# Ranking antibody variants against a Neisseria nuclease

The target is the putative pre-16S rRNA nuclease of Neisseria meningitidis serogroup B. The site centres on two strands and the loop joining them, with helices on either side. The binder is an antibody Fv, numbered sequentially along each chain. Every structure and binding effect here is computed, not measured.

Target: MHKIPKGTALAFDFGEARIGVAQGDAELGLSHPLSTVTGGSNDEKFAAIAKLVQEWQPRYFVVGLPVHTDGTKHEMTHLSRKFGRRLNGRFNLPVYWVDERLSSVYAESLLSEAQVFGKKRKSVLDQVAAQAILHGFFEGGPAECFNGREG

Starting Fv: VH: QVQLVQSGAEVKKPGASVKVSCKASGYTFTKYGINWMRQAPGQGLEWMGWIMPKSGFATYADKFQGRVTFTLDTSISTAYMELSRLRSDDTAVYYCARSPLPPSSIPENKFIWGQGTLVTVSS VL: DVVMTQSPLSLPVTLGQPASISCRSSQSILTRAGKNVLHWYLQKPGQSPQLLIYLASNRESGVPDRFSGSGSGTDFTLKISRVEAEDVGVYYCMQARRNRLTFGQGTKLEIK

Predicted starting complex, target first:
Amino acid sequence: MHKIPKGTALAFDFGEARIGVAQGDAELGLSHPLSTVTGGSNDEKFAAIAKLVQEWQPRYFVVGLPVHTDGTKHEMTHLSRKFGRRLNGRFNLPVYWVDERLSSVYAESLLSEAQVFGKKRKSVLDQVAAQAILHGFFEGGPAECFNGREG
Amino acid sequence: QVQLVQSGAEVKKPGASVKVSCKASGYTFTKYGINWMRQAPGQGLEWMGWIMPKSGFATYADKFQGRVTFTLDTSISTAYMELSRLRSDDTAVYYCARSPLPPSSIPENKFIWGQGTLVTVSS
Amino acid sequence: DVVMTQSPLSLPVTLGQPASISCRSSQSILTRAGKNVLHWYLQKPGQSPQLLIYLASNRESGVPDRFSGSGSGTDFTLKISRVEAEDVGVYYCMQARRNRLTFGQGTKLEIK
């Protein structure tokens, strides 16, 4: 297992319209859905993310990489990589990309449990997807790291 | 001082519902998860589930799926647990507990417990 | 869910003698960050559980140094080097990995 920074992580399920956000800590093994970022422009979205960063003081970011179930690249893979690089550039924190294939199955299980006894909205589904991404990262799933400060 | 204060004891008949409140003070309510546990007389502790006040997302233990609902009133920093279709073996002390926060510069590593609420289910 | 198994379930001890309580988990509760998310509680009659040991081996503030915790992964131990009358109650181990809590059955410590 690769060593990861201590402290809070924010995880993102990137989408062009909505970005699901979860928060967690690898040392405590805790994660939870947090919020959904919306906005018409990148500046609006990153202003919302900046507020989350100020509130939660993360030490690093985790971003899901959508790929096809056979491992071939999804059309959103490039956009998710670009999003992660922007997170690093704006906030100067390490970014880990995590393969979403395992998190998709796990997210469906989590959503199925949550839907039995409560009201569901698309924003909650995005946040649970981000939680599943973070969970996969904590379990040692495949991750690629970028930290431009080292360069 | 972080404190969780629960509602008073209740006596219910089988088939009824009970709603236990848990009022939090001394911290930012929306930043910490709330767990619910119970303990039948002479028995061990049993986790019922968890809710995150910021998002409103709740997870329920399998045993309680379909019978328990967690709700919130964030304006008064209060969490609620409602258990329906009560049976005599639901007689227990019910606890709320605040989850630890993921570490910052001074990490918190412990749960803070309420005082408990006795619910008695009898004919 | 992770099943926690305590032994013994009943522990009569002579005052001043050591006591040892075992807790085993059905799955590892060691996180990727190298922490065992296991806590030990004492519940005295009529009280809420009080924390003794957090993250397997760390003593909570105000807990006497005669209490110690050890273990990793799936096997954990709480030791009391010298039992005192105030130590009577039910001891629980609890795991909190992955936002889901499970408890051992409890160990009732009594003075002989």

Each step mutates the incumbent, meaning the best design so far.

## Step 1: heavy-chain M52T/S55W

In CDR-H2, Met52 rests against target His32, while Ser55 touches target Pro33 and hydrogen-bonds to its backbone. In the M52T/S55W variant, the binder's predicted hold is far weaker, so the start remains the incumbent. No reliable pose emerges to explain why. Threonine may be too short or tryptophan too bulky, but neither is tested alone.

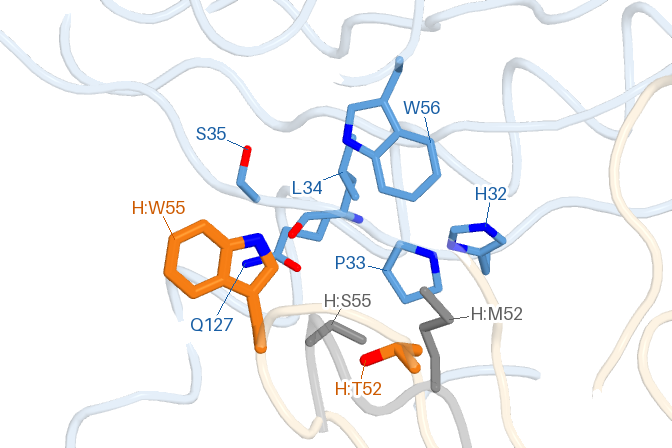
Heavy-chain M52T/S55W near target His32, Pro33 and Leu34, with old side chains gray, new ones orange and target residues blue. Dashes in these pictures mark polar contacts in a single prediction; the text counts only contacts that most of the models share.

## Step 2: heavy-chain L101R, light-chain V37Y

Heavy-chain Leu101 in CDR-H3 grazes target Leu28, and light-chain Val37 in CDR-L1 sits against it. Set against the incumbent, L101R/V37Y has indistinguishable predicted binding and is dropped. The arginine reaches target Trp56, and the tyrosine meets target Gly29 and hydrogen-bonds to the Ala26 backbone. Heavy-chain Lys31 and light-chain Thr31 lose their respective contacts with Trp56 and Ala26, suggesting an even trade.

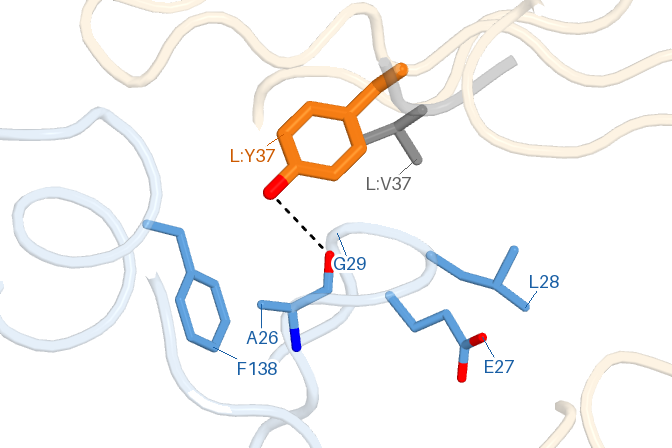
Light-chain V37Y near target Ala26, Leu28 and Gly29, with the old binder overlaid on the new pose.

## Step 3: light-chain T31A

Thr31 in CDR-L1 hydrogen-bonds to the backbone of target Ala26 and Glu27. As a variant of the incumbent, T31A is predicted to be a weaker binder, so threonine stays. The pose is too uncertain to read, though losing the hydroxyl plausibly loosens the grip on this target loop.

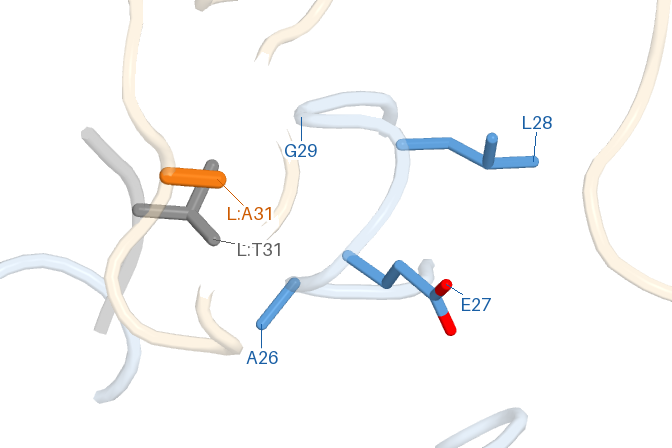
Light-chain T31A beside target Ala26 and Glu27.

## Step 4: heavy-chain W50N

Trp50 in CDR-H2 lies against target His32. Put simply, W50N is predicted to make this binder stick far more tightly, and it becomes the incumbent. Asn50 itself makes no stable target contact. Elsewhere, heavy-chain Ser55 reaches target Leu34, and light-chain Thr31 and Arg97 pick up target Leu28 and Gly29, while some CDR-L1 contacts lapse. The large indole may have kept the surfaces from settling together.

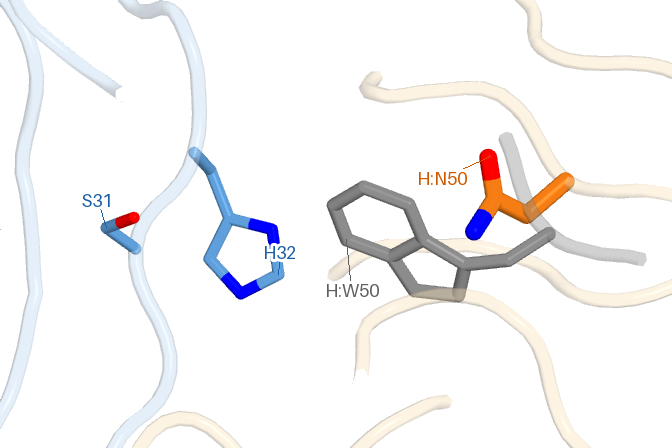
Heavy-chain W50N near target Ser31 and His32.

## Step 5: heavy-chain M52F/K54Y

Met52 touches target His32, while Lys54 lies along target Leu34 and forms a salt bridge with Glu55. In the M52F/K54Y variant, the modelled hold is stronger, and both mutations carry forward. Phe52 keeps His32, Tyr54 keeps Leu34 and hydrogen-bonds to Glu55, and both rings reach target Trp56. Aromatics probably cover this largely nonpolar patch better, though the credit belongs to the pair.

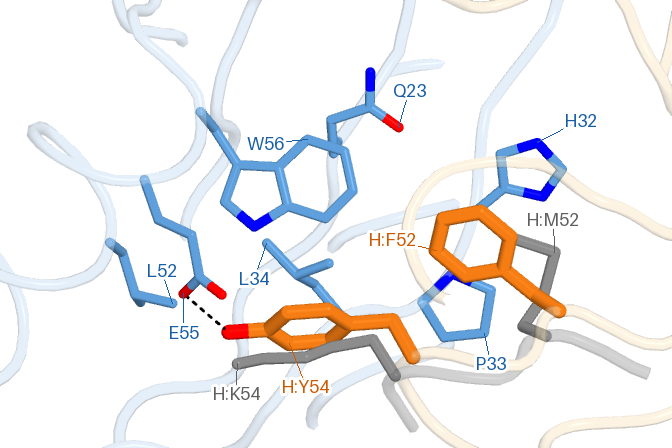
Heavy-chain M52F/K54Y with target His32, Leu34, Glu55 and Trp56.

## Step 6: heavy-chain Y54L

Tyr54 spans target Leu34, Glu55 and Trp56. Compared with the incumbent, Y54L shows inferior computed binding and is discarded. Leucine retains only Leu34, and heavy-chain Phe52 loses Trp56 too. Hydrophobicity alone seems insufficient here without tyrosine's reach and hydrogen bond.

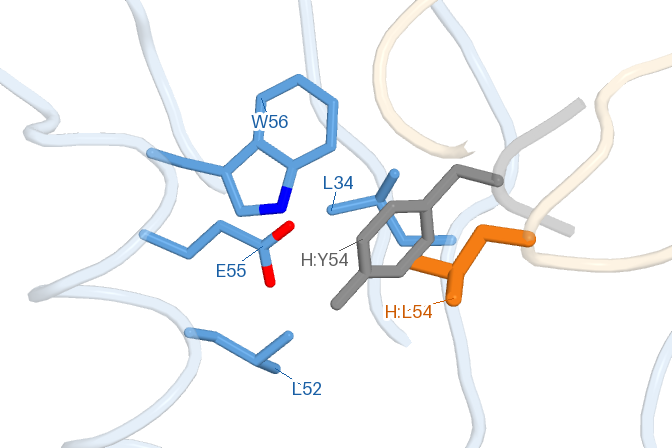
Heavy-chain Y54L with target Leu34, Glu55 and Trp56.

## Step 7: heavy-chain N109F

Asn109 in CDR-H3 only brushes target Leu28. N109F is predicted to be an equally effective binder and is not kept. The ring settles onto Leu28, but light-chain Thr31 loses its hydrogen bond to the target Glu27 backbone, perhaps cancelling the benefit.

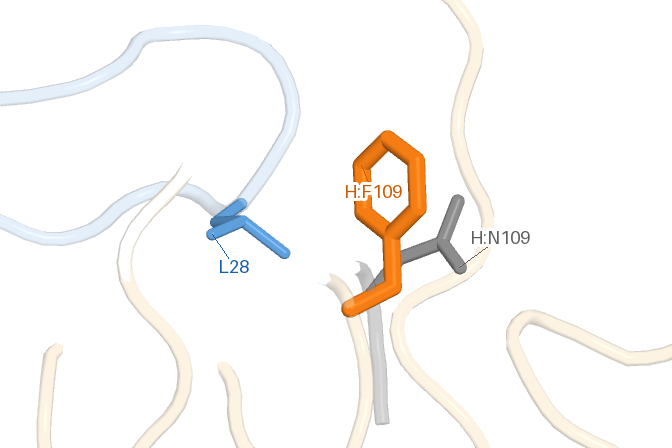
Heavy-chain N109F beside target Leu28.

## Step 8: heavy-chain P102G

In the incumbent, Pro102 of CDR-H3 has no consistent target contact. P102G makes the modelled binder stick more tightly, and it carries forward. The Gly102 backbone hydrogen-bonds to target Gln23, heavy-chain Pro100 gains target Leu30, and heavy-chain Leu101 gains target Gly24 and Ser31. Removing proline's ring frees a backbone NH and adds flexibility, which probably lets the loop fit against the strands.

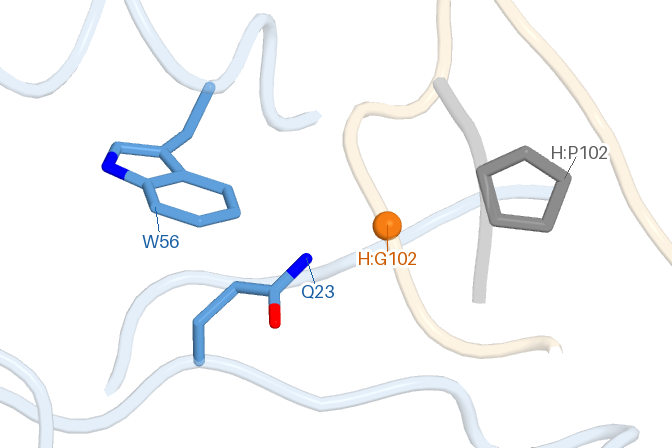
Heavy-chain P102G near target Gln23 and Trp56.

## Step 9: heavy-chain F57Y

Phe57 in CDR-H2 nestles against target Pro33, Val124 and Val128. In the F57Y variant, the predicted hold is essentially unchanged, so phenylalanine stays. Tyrosine touches the same residues, suggesting that the ring does the work on this nonpolar surface.

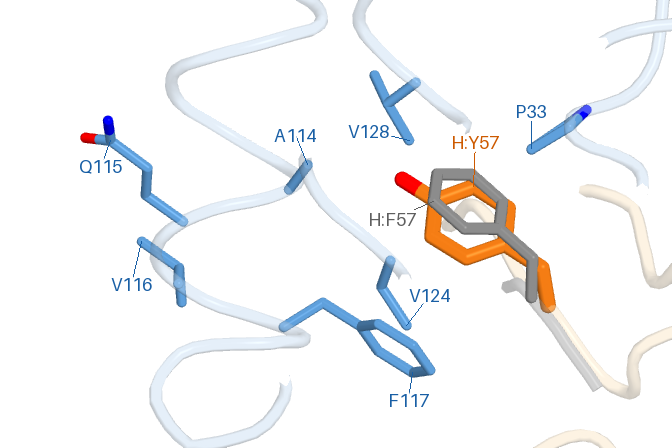
Heavy-chain F57Y with target Pro33, Val124 and Val128.

## Step 10: heavy-chain S104G

Ser104 in CDR-H3 hydrogen-bonds with target Thr8, Trp56 and Gln57 and touches Arg59. Set against the incumbent, S104G is indistinguishable in computed binding and is left behind. Glycine bonds to Thr8 and Trp56 through its backbone, and heavy-chain Ser105 takes over Arg59, which may make the serine side chain dispensable.

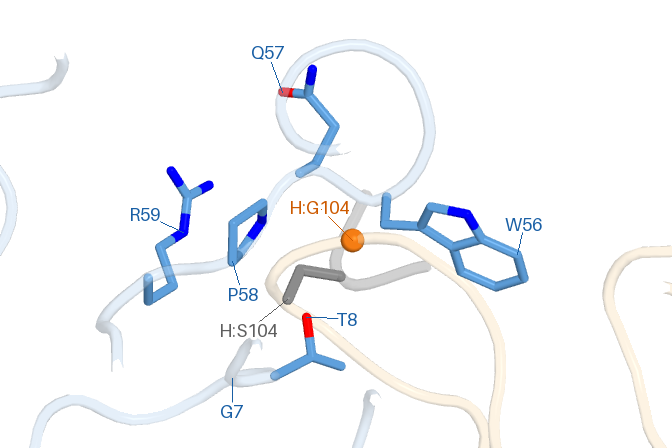
Heavy-chain S104G with target Thr8, Trp56, Gln57 and Arg59.

## Step 11: heavy-chain G102L/S104Q

Gly102 bonds to target Gln23, and Ser104 to target Thr8, Trp56 and Gln57. As a variant of the incumbent, G102L/S104Q is a weaker predicted binder and is dropped. Leu102 keeps the Gln23 bond and adds target Leu28, Leu30 and His32, but Gln104 merely skims target Arg59. Heavy-chain Pro100 and Leu101 also lose contacts. The added bulk may unseat the loop, and either mutation could be responsible.

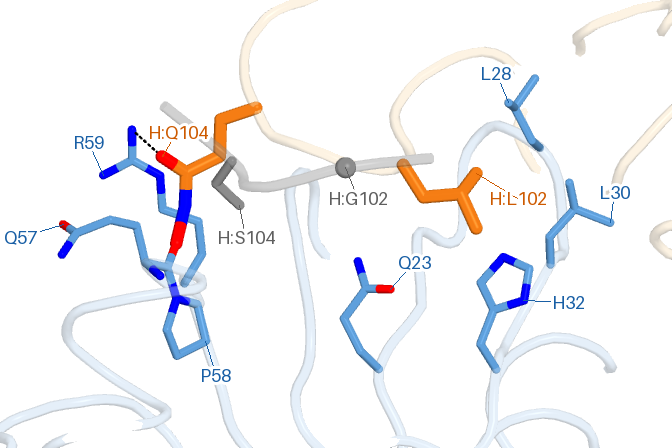
Heavy-chain G102L/S104Q near target Gln23, Leu30, His32 and Arg59.

## Step 12: light-chain R98K

Arg98 in CDR-L3 pairs backbones with target Gly29, touches Tyr106 and His135, and forms a salt bridge with Glu139. Put simply, R98K is expected to leave the binder sticking much as before, and arginine stays. Lysine preserves all these interactions, so either long, positive side chain appears to serve.

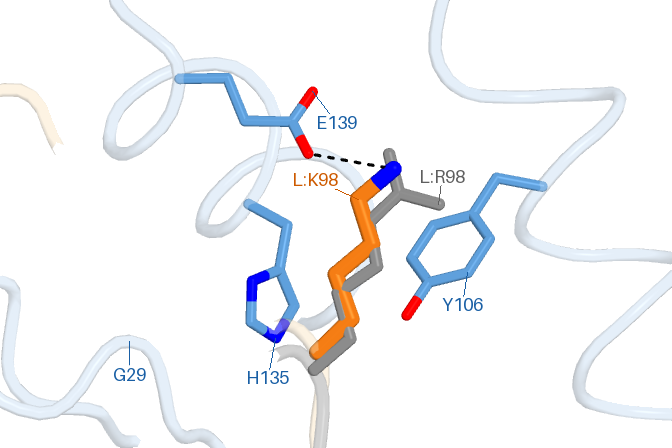
Light-chain R98K with target Gly29, Tyr106, His135 and Glu139.

## Step 13: light-chain R98N/N99I

Arg98 links to target Gly29 and Glu139, while Asn99 touches target Leu30 and Ser31 and hydrogen-bonds to the latter's backbone. In the R98N/N99I variant, the computed hold is weaker, and the incumbent stands. Both new residues touch only target Tyr106. Losing the salt bridge and the bonds to the target backbone is the likely cost, though each mutation's share is unknown.

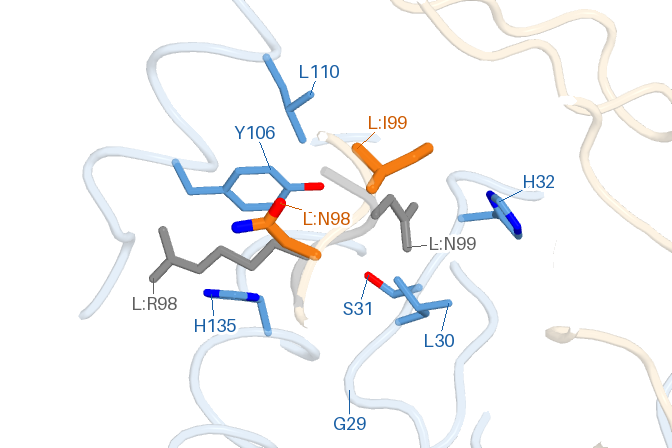
Light-chain R98N/N99I near target Gly29, Ser31 and Tyr106.

## Step 14: heavy-chain S55T, light-chain A33I

Heavy-chain Ser55 now only grazes target Pro33, Leu34 and Gln127, while light-chain Ala33 in CDR-L1 rests on target Ala26 and Glu27. Compared with the incumbent, S55T/A33I has indistinguishable predicted binding and is not adopted. The threonine settles on Leu34 and the isoleucine adds target Ile4. Heavy-chain Ser104 meanwhile loses hydrogen bonds to target Thr8, possibly offsetting the extra packing.

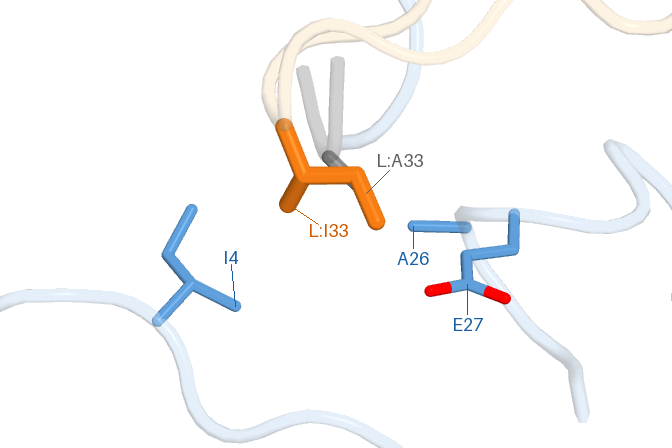
Light-chain A33I with target Ile4, Ala26 and Glu27.

## The best design and what the target wants

The best design is the step 8 variant, carrying heavy-chain W50N/M52F/K54Y/P102G with an unchanged light chain. It is predicted to bind far better than the start, and its interface is modelled with confidence.

Final Fv: VH: QVQLVQSGAEVKKPGASVKVSCKASGYTFTKYGINWMRQAPGQGLEWMGNIFPYSGFATYADKFQGRVTFTLDTSISTAYMELSRLRSDDTAVYYCARSPLGPSSIPENKFIWGQGTLVTVSS VL: DVVMTQSPLSLPVTLGQPASISCRSSQSILTRAGKNVLHWYLQKPGQSPQLLIYLASNRESGVPDRFSGSGSGTDFTLKISRVEAEDVGVYYCMQARRNRLTFGQGTKLEIK

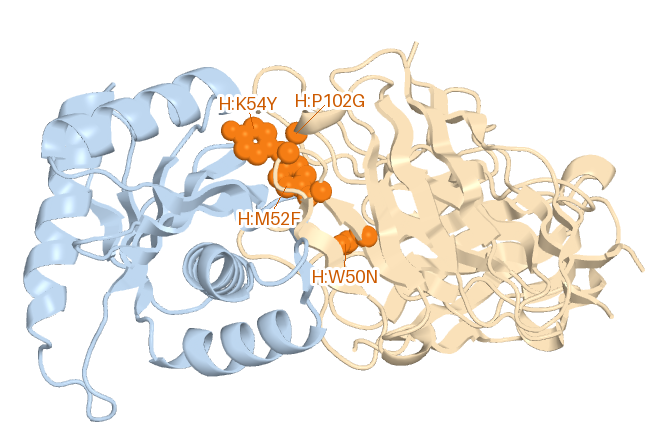
The whole final complex, with the target pale blue, the binder pale orange and side chains that differ from the start as orange spheres.

In CDR-H2, the predictions favor aromatics at heavy-chain 52 and 54 over target His32, Leu34 and Trp56, with Tyr54 also bonding to target Glu55. Either phenylalanine or tyrosine suits heavy-chain 57, while heavy-chain 50 does much better with asparagine than tryptophan. In CDR-H3, they favor glycine at 102, where the backbone meets target Gln23 and the preceding residues lie against the strands. Serine and glycine both serve at heavy-chain 104.

On the light chain, they favor Thr31 and Asn99 for hydrogen bonds to the target backbone, and arginine or lysine at 98 facing target Glu139, although the evidence for Asn99 comes from a double mutation.

The predictions argue against heavy-chain Y54L, M52T/S55W and G102L/S104Q, and against stripping those light-chain polar contacts. Extra packing alone is not enough for this target, as it tends to bring no predicted gain when existing hydrogen bonds are lost in exchange.